# Side-chain substitutions in a minibinder to an Fe-S metabolism associated domain

The target was an Fe-S metabolism associated domain-containing protein from Pseudomonadota.

Target sequence: MLDDCSVEKILEIRKYIEALDAISSYEVYRWLISRGKQLNEHSLSEERRVEENRVTQCQADLYVDIEAGEFRAWSNALITAGYATLLADIFNSVSLDECTNITPGTIESLGLADKLSMIRKAGFYQMVTMMQERAFSVVNTNEGR

Starting binder sequence: NNHASSEEMEEALLELIEALKKVDKFPHTPEVESLIAQGKDFLADGSLAEVKRLTRTIREWIRENN

Modelled complex:
Amino acid sequence: MLDDCSVEKILEIRKYIEALDAISSYEVYRWLISRGKQLNEHSLSEERRVEENRVTQCQADLYVDIEAGEFRAWSNALITAGYATLLADIFNSVSLDECTNITPGTIESLGLADKLSMIRKAGFYQMVTMMQERAFSVVNTNEGR
Amino acid sequence: NNHASSEEMEEALLELIEALKKVDKFPHTPEVESLIAQGKDFLADGSLAEVKRLTRTIREWIRENN
């Protein structure tokens, strides 16, 4: 069962995208570019941009991991960095324990991906799976300490 | 260098967006639909060269059809 805080965050993002789309669908593109630039403030360090952290179904270079207690990502493509920022915002809005319940099905059932018609969904959903798995890995390590 | 490349790509993407907004206001013939479809593909994962080329193509089309 999803934590109400993560559902709230997802629906907040969806609502904002809907408001932008009502102005013009190109405003969603502009917003994603801006969000992608903001990824630089919490960008995944270069030493963690390795194959096991790569979202392999993404056409662009995209890496994600937990670093300094939060999800961080990096991409060489601004639209991809944009959606990576949105996913990082969602996962970082709740505890890592709660992150283990955020699945691709969660994101799909709340309709967020449907509002991001400009992105390629395979990489987007693979990133969700990877983030969920990393949350599991950290929680299990902390519990087994 | 990486920062200069990222800023150049951002600027190019924003210019493509502006060109797309303009051409979108024309009747959606197959030719206009093709330009819009290519534009959306390039916004998602186009190279700098592809983005700049399409922007020039759209702007030229607009000049010839305005």

All structures and binding outcomes described here were computed, and none was measured experimentally.

## 1. D45->E

Relative to the starting design, which was the first incumbent, D45->E gave an about equivalent binder in the predictions. D45, in a binder loop, formed a salt bridge with target R120. The longer glutamate kept that bridge and also reached target Q59, while binder M9 gained contact with target L78. Either acid apparently served here, and D45 was retained.

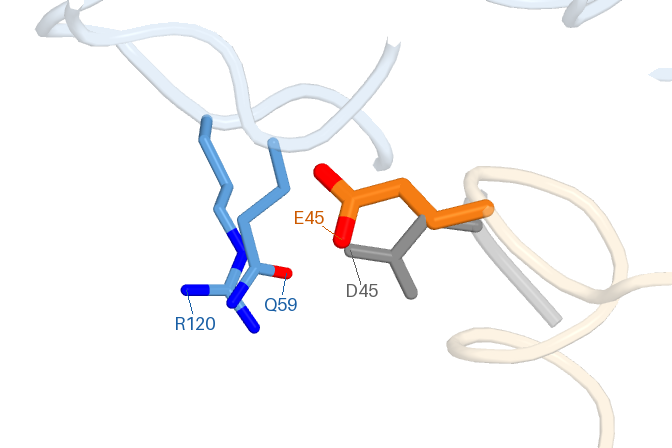
D45->E beside target Q59 and R120, with the old side chain in gray, the new one in orange and target residues in blue. In every panel, a dashed line is a polar contact in that particular model; the text goes by what most predictions agree on, which may be fewer bonds.

## 2. K40->F

Our model estimated that K40->F greatly diminished binding. In the binder's second helix, K40 lay against target Y29, and the phenylalanine touched both Y29 and target Y26. The contacts therefore did not explain the loss, although a rigid ring may have been harder to accommodate beside these tyrosines than a flexible lysine. The mutant was discarded.

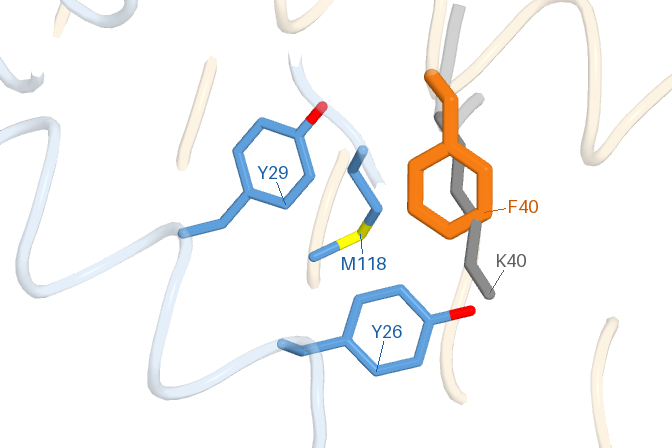
K40->F with target Y26, Y29 and M118.

## 3. E18->D

With E18->D in place, the target was predicted to be engaged about as well as by the incumbent. E18, in the binder's first helix, formed a salt bridge with target R30, whereas aspartate, one methylene shorter, made no lasting contact. This suggested that the bridge contributed little. The incumbent stood.

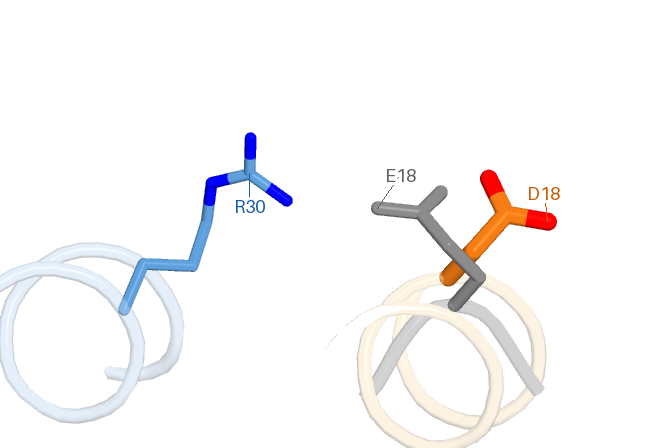
E18->D with target R30.

## 4. I36->V and A44->S

The paired substitutions I36->V and A44->S seemed to do little to modelled binding. Both lay in the binder's second helix. Valine, like the original isoleucine, only grazed target Y26. A44 had brushed target I79 and M118, and serine instead formed a hydrogen bond to the M118 backbone. That bond brought no net benefit in this combination, and neither substitution was kept.

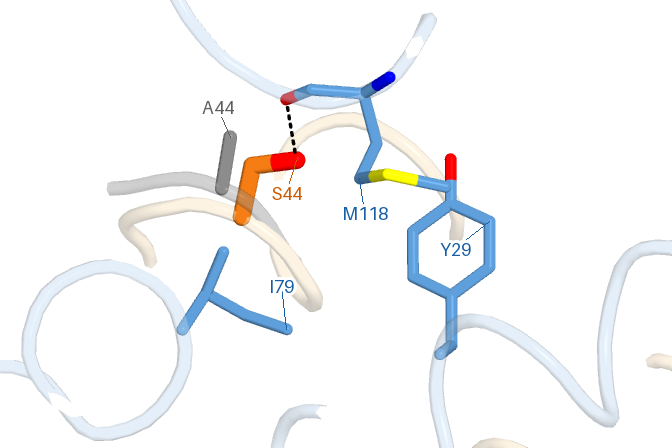
A44->S with target Y29, I79 and M118.

## 5. E10->Y and L43->W

Computed assessment of E10->Y with L43->W suggested poorer binding. E10, in the binder's first helix, rested against target K37 and paired with its charge; tyrosine gave up the salt bridge but contacted target I33, S34 and K37. In the second helix, L43 touched target Y29, whereas tryptophan spread across target Y26, Y29, I79 and M118. Binder M9 also met target L78. Wider contact from bulky rings thus did not amount to a better interface, though the cost could not be assigned to either substitution. Both were dropped.

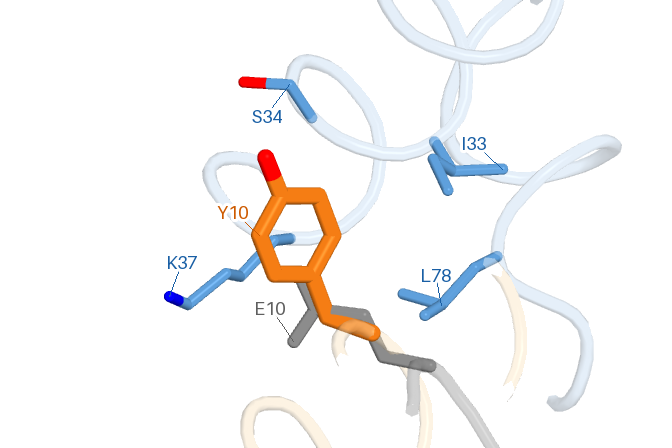
E10->Y among target I33, S34, K37 and L78.

## 6. L13->K and K40->M

A binder carrying L13->K and K40->M was expected to lose much of its affinity. In the incumbent, L13 of the first helix sat against target I33 and L78, and binder K40 against target Y29. The mutant could not be placed reliably on the target, so its contacts were unknown. A charge introduced into a hydrophobic patch was a plausible cause, but the methionine could also have contributed, since replacing K40 alone had already proved costly. The incumbent was retained.

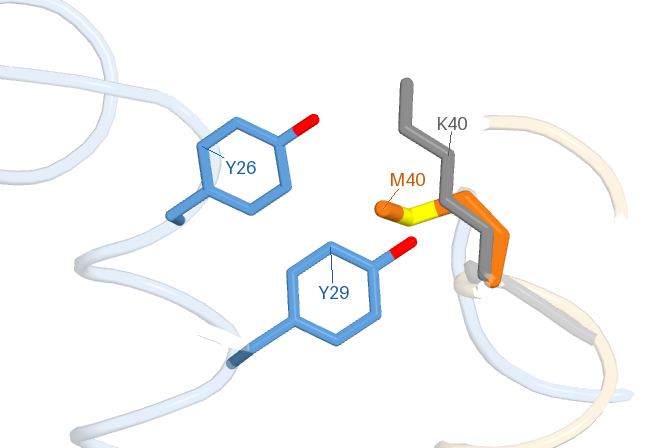
K40->M with target Y26 and Y29, the mutant superimposed on the earlier design's pose.

## 7. R56->A

Compared with the incumbent, R56->A produced a binder of similar predicted strength. The position lay in the binder's third helix, where neither arginine nor alanine made a persistent contact with the target. The result was consistent with a site outside the interface, and the substitution was not carried forward.

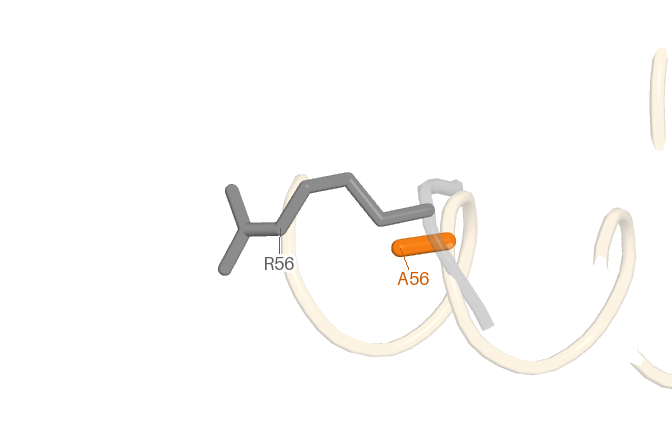
R56->A, with no target residue near enough to be drawn.

## 8. L20->I

The calculations indicated that L20->I diminished binding. Leucine and isoleucine at this position in the binder's first helix both lay against target Y26, so the contacts offered no explanation. Isoleucine branches closer to the backbone, which may have suited either the helix or the fit against the ring less well. L20 was kept.

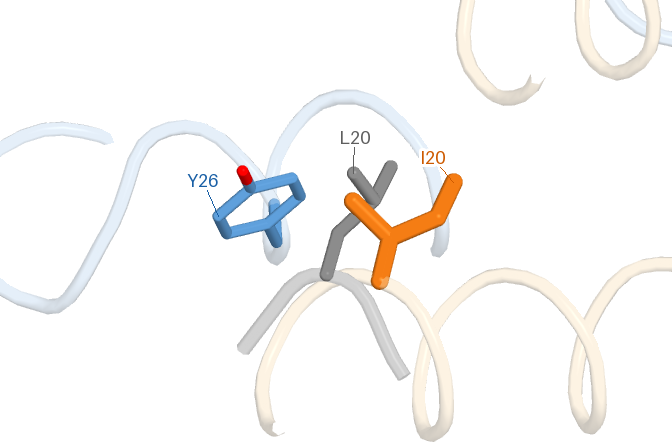
L20->I beside target Y26.

## 9. I17->E

With I17->E in place, modelled engagement of the target was far worse than with the incumbent. I17 projected from the binder's first helix onto target Y26, Y29 and R30, and no dependable binding arrangement emerged for the mutant. Although glutamate could in principle pair with the arginine, the likelier effect was to replace central hydrophobic packing with a charge that was costly to bury. The substitution was rejected.

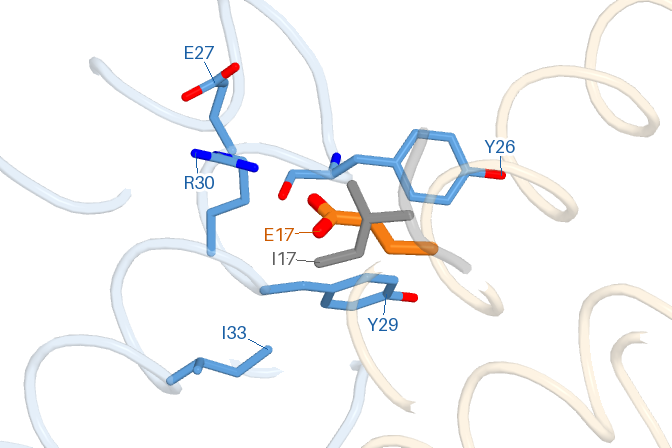
I17->E with target Y26, E27, Y29, R30 and I33.

## 10. L14->P and L20->Y

The combination of L14->P and L20->Y appeared to hurt predicted binding. These leucines of the binder's first helix had rested on target R30 and Y26, respectively. The mutant docked differently, with its P14 against target Y26 and its Y20 hydrogen-bonded to the backbone of target S117. Proline lacks the amide hydrogen used in helical hydrogen bonding and may have distorted the helix, but the larger tyrosine could also have driven the shift. Neither was adopted.

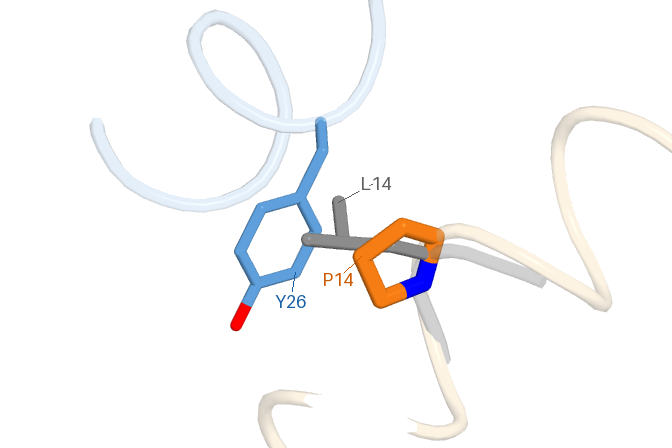
L14->P with target Y26, the old binder superimposed on the new pose.

## 11. E10->M

Evaluation of E10->M suggested essentially unchanged binding in the model. Methionine lost the salt bridge to target K37 but still lay against that residue, and also touched target I33. Meanwhile, binder E7 took up contact and a salt bridge with K37, and binder K40 reached target Y26. The extra packing and the replacement bridge may have offset the missing charge. E10 remained in the incumbent.

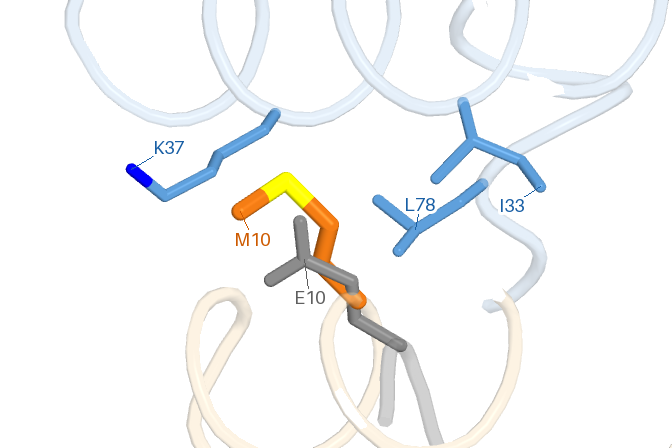
E10->M with target I33, K37 and L78.

## 12. S6->M and E10->D

When the binder carried S6->M and E10->D, its computed affinity fell. S6, early in the binder's first helix, had only skimmed target L78, whereas methionine settled against target N40. Aspartate preserved both the packing and the salt bridge with target K37. The contacts did not account for the decline, and the two effects could not be separated. Both substitutions were set aside.

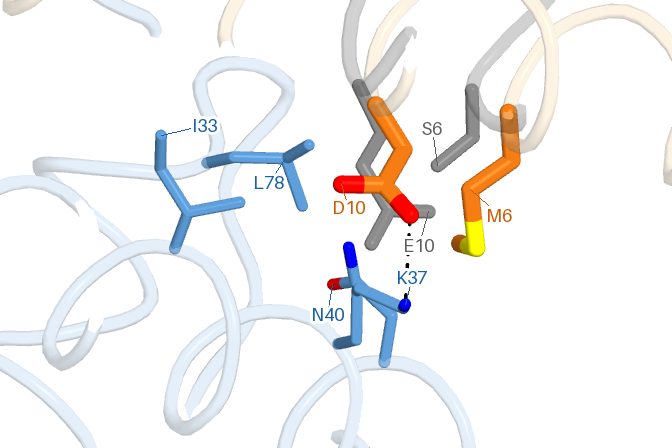
E10->D and S6->M with target I33, K37, N40 and L78.

## 13. S6->I and A44->E

Relative to the incumbent, S6->I with A44->E made a better predicted binder. The isoleucine made only glancing contact with target K37, N40 and L78. At binder position 44, where alanine had scarcely reached target I79 and M118, glutamate hydrogen-bonded to target Y83 and the backbone of target I119, lay against I119 and formed a salt bridge with target R120.

A carboxylate on a long side chain can accept several hydrogen bonds while pairing with a positive charge, which the serine tried earlier could not do. The glutamate was therefore the more plausible source of the gain, although no mutant isolated it. Both substitutions were carried forward in the new incumbent.

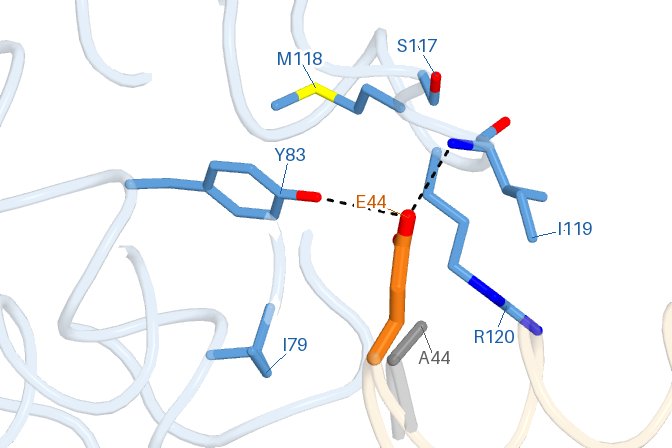
A44->E among target I79, Y83, S117, M118, I119 and R120.

## 14. I17->Y and L43->R

Our model estimated that I17->Y with L43->R sharply reduced binding. Binder I17 had contacted target Y26, Y29 and R30, with binder L43 also resting on Y29, and the mutant had no trustworthy placement. Tyrosine may have been too large for the first site, or arginine too polar for the second. The incumbent was unchanged.

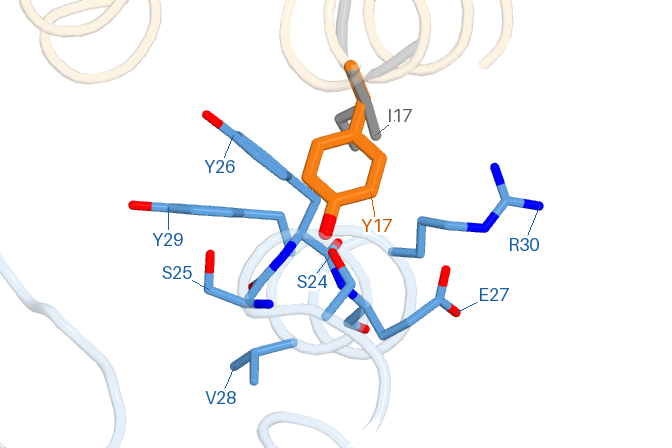
I17->Y with target residues S24 to R30, the mutant superimposed on the earlier design's pose.

## 15. D41->S

With D41->S in place, the target was engaged about as well as before, according to the predictions. In the incumbent, D41 of the second helix formed a salt bridge with target R120, and serine replaced this with a hydrogen bond. The nearby binder acids E44 and D45 may have made its charge dispensable. D41 was retained.

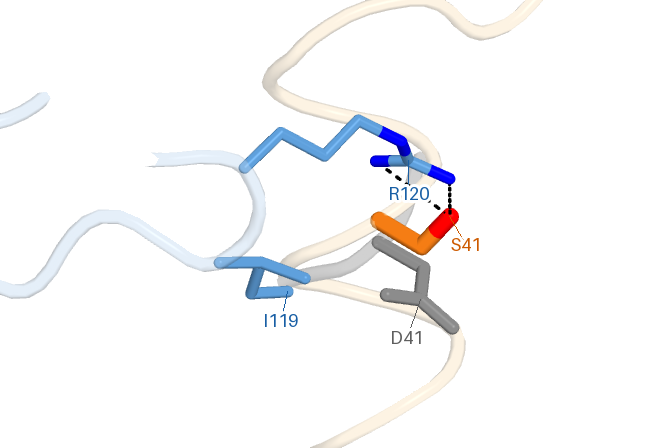
D41->S beside target I119 and R120.

## 16. K21->M

The K21->M substitution seemed to leave predicted binding much as it was. K21, in the binder's first helix, lay against target Y26 and formed a salt bridge with target E27. Methionine kept only the packing, and the bridge between binder E18 and target R30 also disappeared. Neither ion pair appeared essential, but without a gain the incumbent stood.

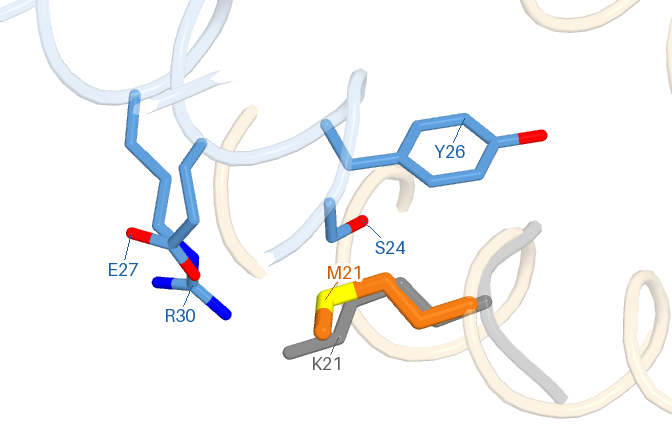
K21->M with target S24, Y26, E27 and R30.

## 17. K21->E

Computed assessment of K21->E suggested better binding. Glutamate preserved the contact with target Y26, exchanged the lysine's salt bridge to target E27 for one to target R30, and added a hydrogen bond to target S24. It also sat near the like charge of E27, and binder E18 again lost its bridge to R30. Because removing the positive charge with methionine had made little difference, the benefit probably came from the new polar interactions. This mutant became the incumbent.

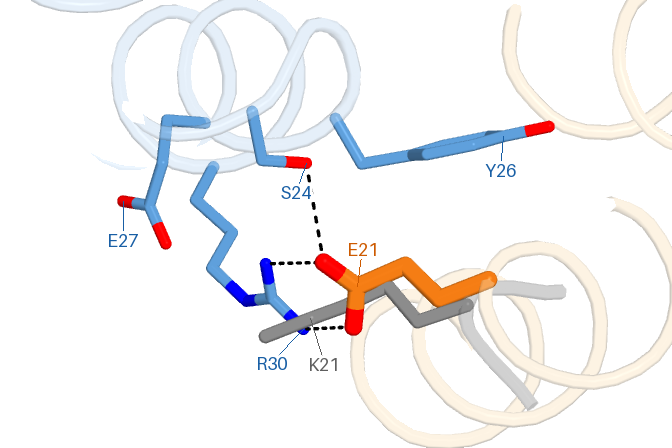
K21->E with target S24, Y26, E27 and R30.

## The final design and the preferences of the target

The best design carried S6->I, K21->E and A44->E. Its interface was modelled with confidence, and it was predicted to bind far better than the starting design.

Final binder sequence: NNHASIEEMEEALLELIEALEKVDKFPHTPEVESLIAQGKDFLEDGSLAEVKRLTRTIREWIRENN

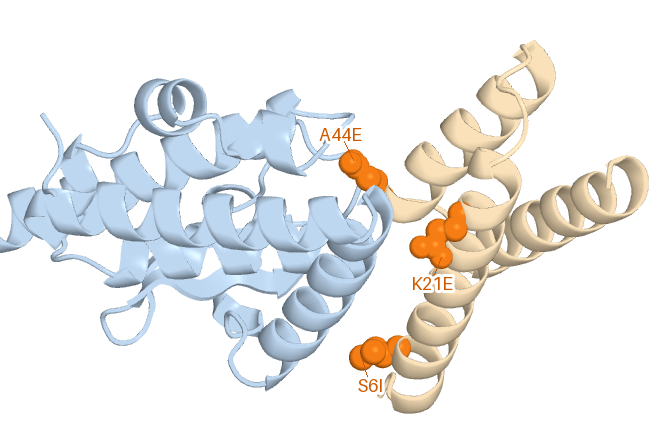
The whole final complex, with the target in pale blue, the binder in pale orange and the side chains that differ from the start as orange spheres.

The predictions favored an aliphatic binder face, formed by L13, L14, I17, L20 and L43, over target Y26, Y29, R30, I33 and L78. Binder M9 extended this face against target L78, and binder D24 hydrogen-bonded to target Y26. Lysine was the preferred residue among those tried at position 40, and it lay against target I119 in the final complex.

Around this core, the predictions favored acids long enough to reach several partners: binder E21 for target S24 and R30, and binder E44, tested only alongside I6, for target Y83, I119 and R120. Individual salt bridges from binder positions 10, 18 and 41 appeared replaceable, and position 45 accepted either acid.

The models disfavored glutamate at binder position 17, isoleucine at 20 and phenylalanine at 40. Paired substitutions argued, less conclusively, against charges or larger aromatic rings elsewhere in the aliphatic face and against proline in the first helix. Overall, the predictions favored preserving the shape of the hydrophobic core and matching the target's polar groups at its edges.